Target: arginine--tRNA ligase, cytoplasmic, from Pseudocrenilabrinae (possibly a single domain).

Target sequence: MLNINQRLQEVFGEAIRASCPELDNPPLSIAPSQQGKFGDYQCNSAMSMSQMLKAKGIKMNPREIAEKIITNLPDNELVQKTEVAGPFINIYLQKTFVSKQLSNLLINGVQPPPLPSKKK

Starting minibinder: SEAQKLLDEFKRVAEKFLKVSPNAPDEIAEALKEAKKASKKAGDTMIGDYNAMMHSGAAFDVIDRNSDNLTDEEDALYDEMIEILKKLFKILSQ

Folding the sequences together gives this model.
């Protein structure tokens, strides 16, 4: 449950399947951003999806697919916002999601002493 | 570095795309100029290479938005650019 990458793959996997139902098992390509100005994570699945659709005779460029993925994101507590940056999707996480998960772990008694930040 | 070789390869493929696309708008050439500047400043660091990848992605976006009804040659170069960006993303994001 604390694996952010896995949780993002679940959220984006649902959106990806909804965006291009023509595709069988479209790839999930999500990784941490190396610079904060490009979000916390990035998704580049739209590039492979564009190639897969083209192989099926469907012309849809990566930007169009990225826009559809964003439109089809399910309601979730993890993603604050997204941004299409060329063929990439920049993903920004809800700050409160991480704080809430840490607070829950502290209640269960398996974590270090209370967090110094009280952003809530 | 492998990332630097891929960045150089992207530039060569994108320039070849421009060469065989006589109706390419100046916007594509300008976007490639910015991608080249970012690659030159990369300095063999992961952060620099990552920035160069993002500028290459931006250049590809300009090419993509201005590339309707591609010839077979343009289409092959378009696909090469996608493959290069996918490889860069894998290397620089892990």
């Amino acid at each position: 449950m604390l694996n952010i990458n896995q949780r993002l793959q679940e959220v984006f996997g649902e959106a990806i399947r909804a965006s291009c139902p023509e595709l069988d098992n479209p790839p999930l390509s999500i990784a941490p951003s190396q610079q904060g100005k490009f979000g916390d994570y990035q998704c580049n699945s739209a590039m492979s999806m564009s190639q897969m659709l083209k192989a099926k005779g469907i012309k849809m460029n990566p930007r169009e697919i990225a826009e559809k993925i964003i439109t089809n994101l399910p309601d979730n507590e993890l993603v604050q916002k997204t941004e299409v940056a060329g063929p990439f999707i920049n993903i920004y996480l809800q700050k409160t999601f991480v704080s809430k998960q840490l607070s829950n772990l502290l209640i269960n008694g398996v974590q270090p002493p209370p967090l110094p930040s009280k952003k809530k | 570095s492998e990332a630097q070789k891929l960045l150089d390869e992207f530039k060569r493929v994108a320039e070849k795309f421009l060469k065989v696309s006589p109706n390419a708008p100046d916007e594509i050439a300008e976007a490639l100029k910015e991608a080249k500047k970012a690659s030159k400043k990369a300095g063999d660091t992961m952060i620099g290479d990552y920035n160069a990848m993002m500028h290459s992605g931006a250049a590809f976006d300009v090419i993509d938005r201005n590339s309707d009804n591609l010839t077979d040659e343009e289409d092959a170069l378009y696909d090469e650019m996608i493959e290069i960006l996918k490889k860069l993303f894998k290397i620089l994001s892990q």

Every structure and outcome here is a computed prediction, and none is a laboratory measurement.

## Step 1

Q: In the parent (the best design so far), helix 3 residue Asp61 forms a salt bridge with target Arg63 and rests against target Gly86. Is p.Asp61Pro predicted to strengthen the binder's hold?

A: No, predicted binding gets much weaker, with no reliable pose. Proline removes the charge and probably distorts the helix.

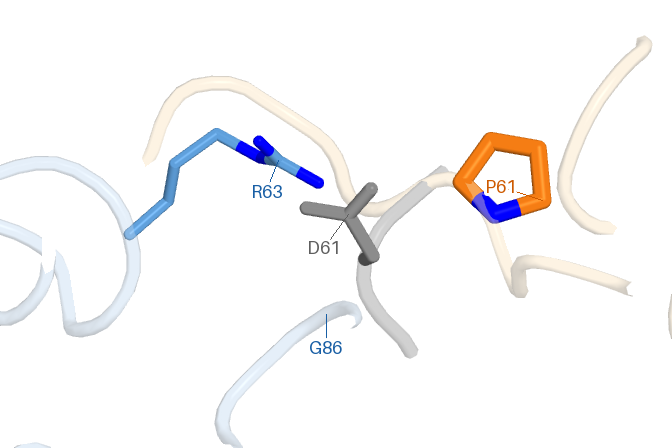
p.Asp61Pro on the parent's pose near target Arg63 and Gly86, with the old side chain gray, the new one orange and target residues blue. These views use one predicted model apiece and draw its polar contacts as dashes; the text follows the consensus of the predictions, so the two can differ.

## Step 2

Q: Binder Met54, in helix 3, lies against target Phe38, Gln42 and Phe88. What is your best estimate of whether p.Met54Asp strengthens, weakens or preserves binding?

A: It weakens binding greatly, by this estimate, and the placement becomes uncertain. A short, charged side chain probably cannot replace methionine's long, nonpolar reach toward two aromatic rings.

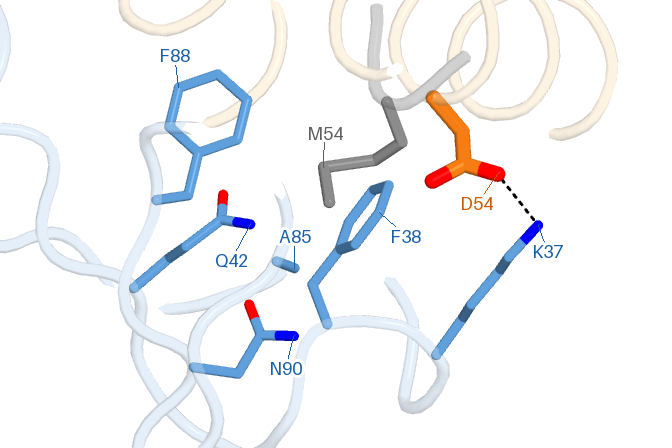
p.Met54Asp near target Phe38, Gln42 and Phe88.

## Step 3

Q: Binder Ser93, at the end of helix 4, only grazes target Ala31, Pro32 and Gln34. How does p.Ser93Gly look for binding?

A: Poor: predicted binding deteriorates sharply, leaving no dependable pose. Such faint contacts do not explain the loss, though glycine may loosen the helix end.

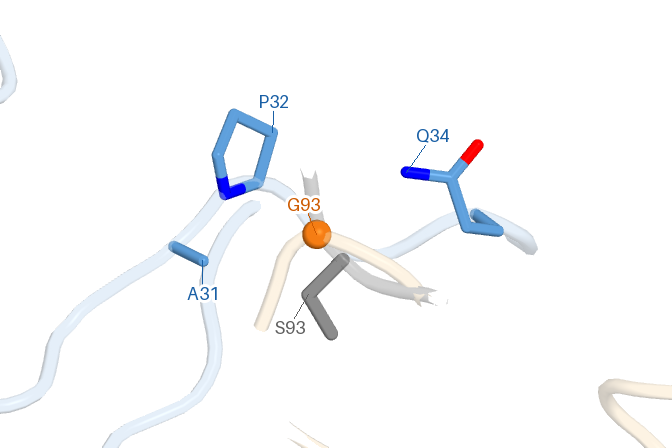
p.Ser93Gly on the parent's pose near target Ala31, Pro32 and Gln34.

## Step 4

Q: In helix 4, Leu85 sits against target Met47 and Leu92 brushes target Gln34, while the binder's terminal Gln94 has no stable partner. Does predicted binding rise after p.Leu85Arg + p.Leu92Val + p.Gln94His?

A: No, it falls steeply, and no clear pose emerges. Placing a charge against methionine is a plausible cause, but the three mutations cannot be separated.

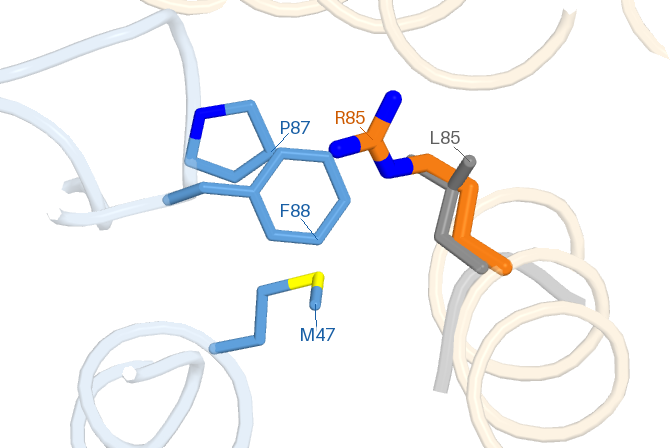
p.Leu85Arg on the parent's pose near target Met47, Pro87 and Phe88.

## Step 5

Q: Binder Met54 contacts target Phe38, Gln42 and Phe88. What is the likely effect of p.Met54Val?

A: Likely a large loss in binding, with the placement unresolved. Valine is nonpolar but short and branched. Taken with the aspartate result, this suggests that the site needs length as well as hydrophobicity.

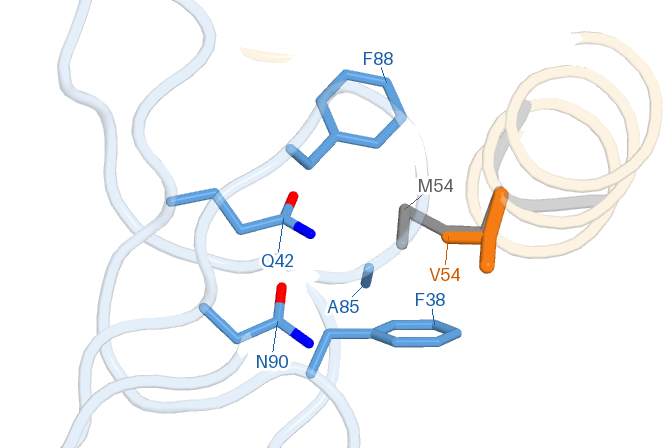
p.Met54Val on the parent's pose near target Phe38, Gln42 and Phe88.

## Step 6

Q: Binder Asp75, in helix 4, makes a salt bridge with target Lys54. Is p.Asp75Tyr expected to tighten the binder's grip?

A: No, predicted binding is far weaker and the pose is uncertain. A bulky, neutral ring cannot keep the salt bridge, which may account for the drop.

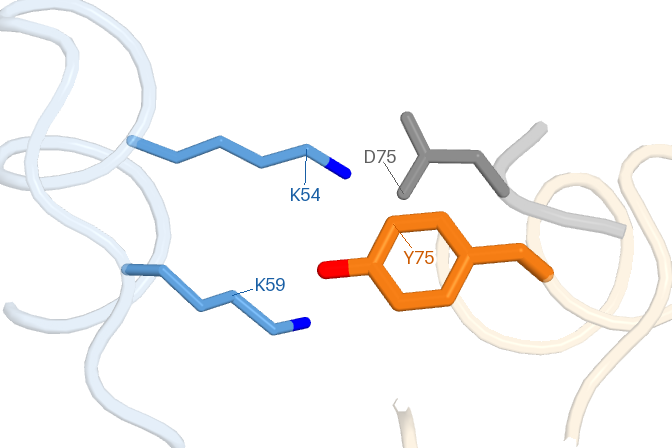
p.Asp75Tyr on the parent's pose near target Lys54 and Lys59.

## Step 7

Q: Along helix 4, Asp75 pairs with target Lys54, Phe89 nestles among target Ala31, Gln42, Asn44 and Phe88, and Ser93 skims the target around Pro32. Would you estimate that p.Asp75Glu + p.Phe89Met + p.Ser93Val strengthens, weakens or preserves binding?

A: It weakens binding greatly, by this estimate, with no trustworthy pose. Losing the broad phenyl ring may matter, although the longer acid or the branched valine could also contribute.

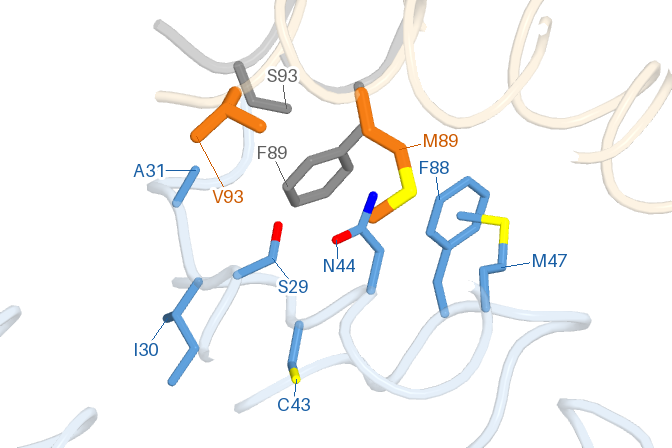
p.Phe89Met and p.Ser93Val on the parent's pose near target Ala31, Asn44 and Phe88.

## Step 8

Q: Binder Glu83, in helix 4, hydrogen-bonds to target Gln51. How does p.Glu83Gln look for binding?

A: Poor, with a large predicted decline. Gln83 keeps the hydrogen bond, and binder Arg65 even loses its like-charge proximity to target Arg63, so the contacts do not explain the result. The negative charge itself may be useful.

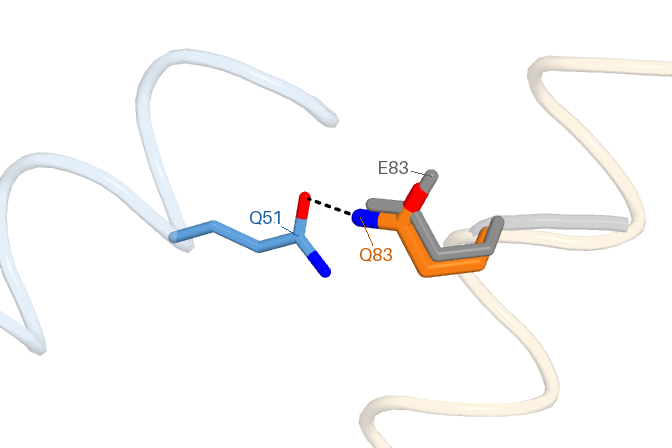
p.Glu83Gln beside target Gln51.

## Step 9

Q: Binder Ile47, in helix 3, leans on Gln35 in a target loop. Does predicted binding rise after p.Ile47Lys?

A: Yes, it rises, and this variant becomes the parent. Lys47 keeps the packing and adds a backbone hydrogen bond with target Gln35, while binder Arg65 stops packing against target Arg63. A flexible side chain with a polar tip may suit this polar loop better than isoleucine does.

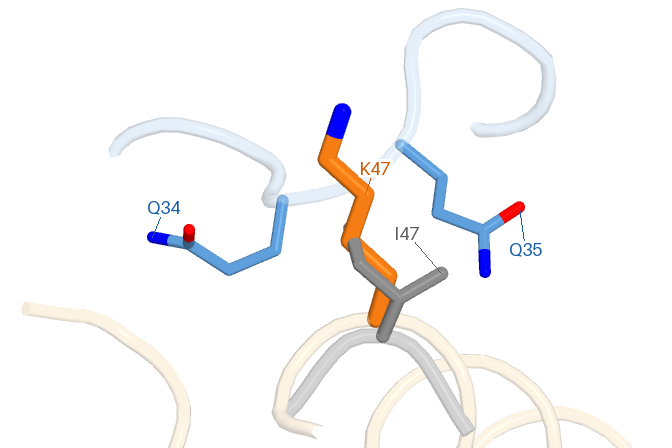
p.Ile47Lys beside target Gln34 and Gln35.

## Step 10

Q: In helix 3, Met53 touches target Phe88, Phe60 touches target Pro87, and Asp61 meets target Arg63 and Gly86. What is the likely effect of p.Met53Phe + p.Phe60Glu + p.Asp61Asn?

A: Likely a large loss in binding, with no settled pose. The set adds bulk, trades a nonpolar ring for a charge and neutralizes a salt-bridge partner. Any of these could be responsible.

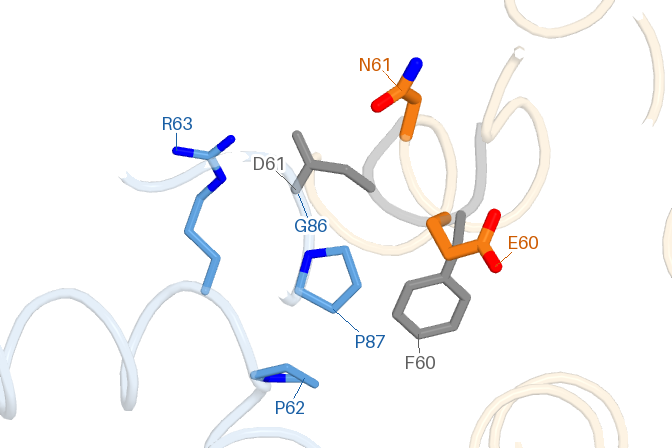
p.Phe60Glu and p.Asp61Asn on the parent's pose near target Arg63, Gly86 and Pro87.

## Step 11

Q: Binder Phe60 rests on target Pro87. Is p.Phe60Tyr predicted to strengthen the binder's hold?

A: No, predicted binding gets much weaker. Tyr60 keeps that contact and also reaches target Pro62, so the contacts offer no explanation. Perhaps a polar group is unwelcome beside these prolines.

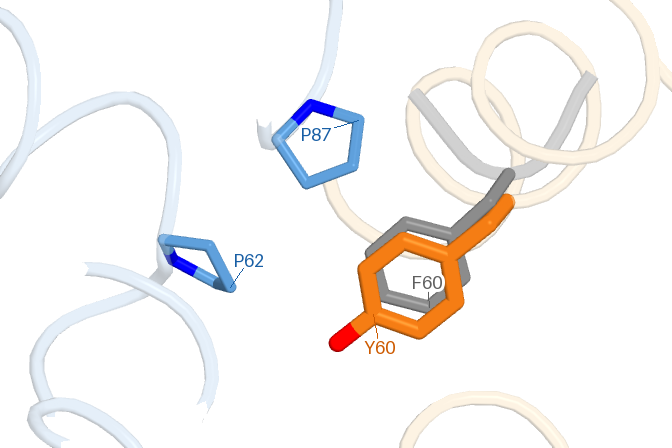
p.Phe60Tyr beside target Pro62 and Pro87.

## Step 12

Q: Binder Tyr50, in helix 3, contacts target Ser33, Gln34, Phe38 and Gln42, hydrogen-bonding to the last. Binder Asp75 and Glu83 engage target Lys54 and Gln51, respectively. Would you estimate that p.Tyr50Phe + p.Asp75Glu + p.Glu83Ser strengthens, weakens or preserves binding?

A: It weakens binding greatly, by this estimate, and no firm placement is found. Phenylalanine lacks the hydrogen-bonding hydroxyl and serine lacks the charge, but no single cause is isolated.

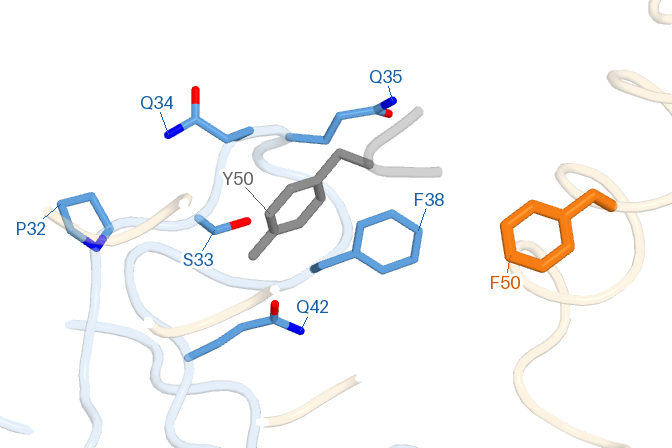
p.Tyr50Phe on the parent's pose near target Gln34, Phe38 and Gln42.

## Step 13

Q: Binder Asp61 and Asp75 form salt bridges with target Arg63 and Lys54, and binder Glu83 hydrogen-bonds to target Gln51. How does p.Asp61Glu + p.Asp75Thr + p.Glu83Arg look for binding?

A: Poor: predicted binding drops sharply and the pose is unreliable. One acid is lengthened, one neutralized and one reversed in charge. Together they probably spoil the match to the target's basic residues.

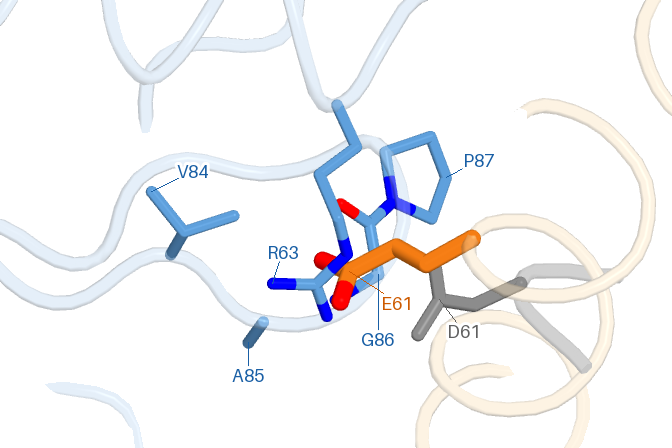
p.Asp61Glu on the parent's pose near target Arg63 and Gly86.

## Step 14

Q: Binder Asp64, in helix 3, lies against target Asn61. Does predicted binding rise after p.Asp64Asn?

A: No, it falls a long way. Asn64 keeps the same contact, which leaves the loss unexplained. As at binder position 83, an amide fares worse than its acid, possibly because negative charge complements nearby basic residues such as target Arg63.

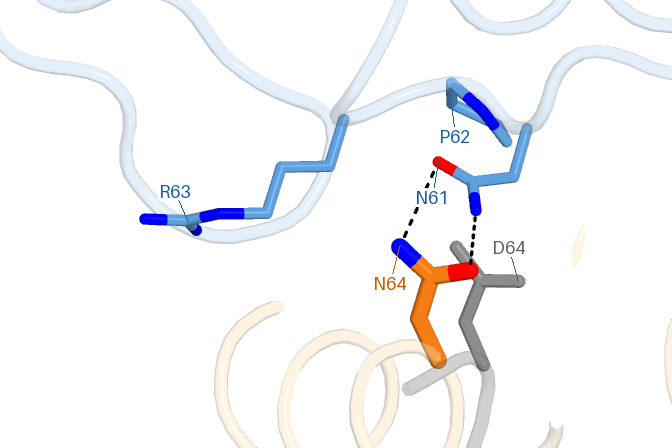
p.Asp64Asn near target Asn61, Pro62 and Arg63.

## Step 15

Q: In helix 4, Ile82 packs against target Met47 and Gln51, Glu83 hydrogen-bonds to that glutamine, and Phe89 contacts target Ala31, Gln42, Asn44 and Phe88. What is the likely effect of p.Ile82Pro + p.Glu83Leu + p.Phe89Val?

A: Likely a large loss in binding, without a credible pose. Proline may kink the helix, leucine's side chain cannot hydrogen-bond and valine covers less surface. Their individual shares are unknown.

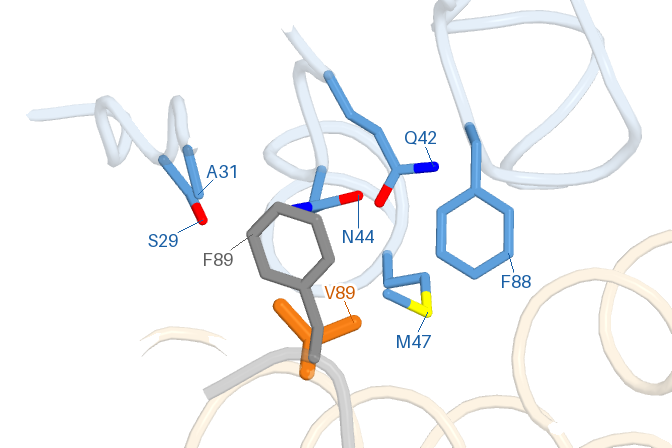
p.Phe89Val near target Ala31, Gln42, Asn44 and Phe88.

## Step 16

Q: Binder Ala29 (helix 2) and Glu74 (helix 4) have no lasting target contacts, while Tyr50 touches target Ser33, Gln34 and Phe38 and hydrogen-bonds to target Gln42. Is p.Ala29Lys + p.Tyr50His + p.Glu74Gln expected to tighten the binder's grip?

A: Yes, predicted binding strengthens, and all three mutations pass into the new parent. His50 packs against target Gln34, Gln35 and Phe38 and hydrogen-bonds to both Gln35 and Gln42. Binder Asn51 and the backbone of binder Leu92 gain hydrogen bonds to target Gln35 and Gln34, respectively, while binder Met54 loses touch with target Gln42.

A compact ring with two polar nitrogens plausibly suits this glutamine-rich patch. Lys29 and Gln74 stay off the interface, but indirect effects are possible, so histidine cannot take sole credit.

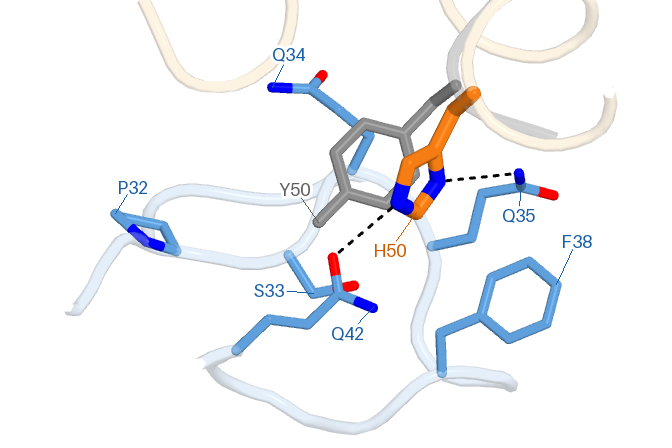
p.Tyr50His near target Gln34, Gln35, Phe38 and Gln42.

## Step 17

Q: Binder Asn51, in helix 3, hydrogen-bonds to target Gln35 and Lys37. Binder Ile82 meets target Met47 and Gln51, and binder Phe89 meets target Ala31, Gln42, Asn44 and Phe88. Would you estimate that p.Asn51Ser + p.Ile82Val + p.Phe89Ser strengthens, weakens or preserves binding?

A: It weakens binding greatly, by this estimate. On the target, Ser51 retains only Gln35, Val82 only Gln51 and Ser89 only Asn44. Binder His50 also loses its hydrogen bond to target Gln42. Shrinking three side chains together probably leaves the interface underfilled.

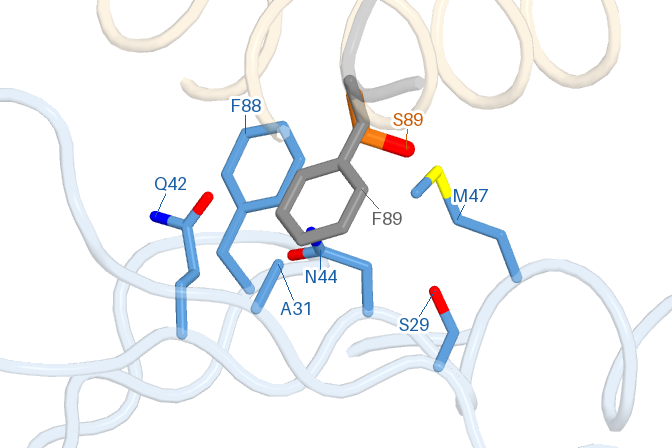
p.Phe89Ser near target Ala31, Gln42, Asn44 and Phe88.

## The resulting design

The best design comes from step 16 and carries p.Ala29Lys + p.Ile47Lys + p.Tyr50His + p.Glu74Gln. It has a confidently modelled interface and is predicted to bind far better than the starting design.

Final sequence: SEAQKLLDEFKRVAEKFLKVSPNAPDEIKEALKEAKKASKKAGDTMKGDHNAMMHSGAAFDVIDRNSDNLTDEQDALYDEMIEILKKLFKILSQ

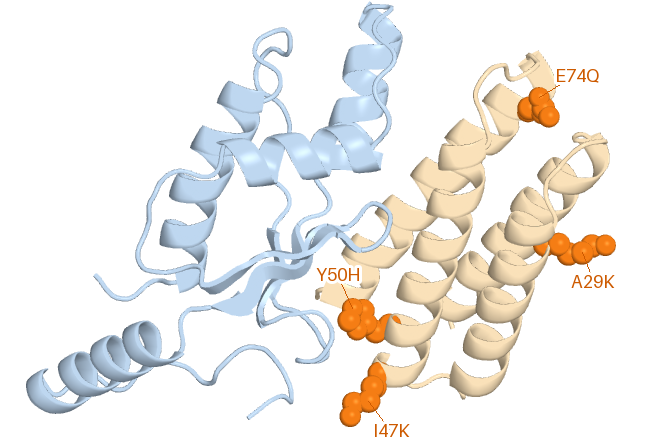
The final complex, with the target pale blue, the binder pale orange and side chains that differ from the start as orange spheres.

## What this target wants

The predictions favor a binder whose helices 3 and 4 present a nonpolar center with polar edges. A long, nonpolar Met54 suits target Phe38 and Phe88, and phenylalanine is preferred to tyrosine at binder position 60. Binder Met53 and Phe89 also meet target Phe88, and binder Ile82 and Leu85 cover target Met47, although these four change only in combinations.

Around the target's Gln34 to Lys37 loop, the predictions favor the polar binder residues Lys47, His50 and Asn51, with only Lys47 tested alone. They also favor keeping the binder's acids: Asp61 facing target Arg63, Asp64 facing Asn61, Asp75 facing Lys54 and Glu83 facing Gln51. Binder Asp79 and Lys86 add contacts along the same target helix as Gln51 but are untested.

The predictions argue against proline in the contact helices, glycine at binder position 93, short or charged side chains in the nonpolar center, and neutralizing the interface acids, even when a mutation looks conservative and its contacts survive.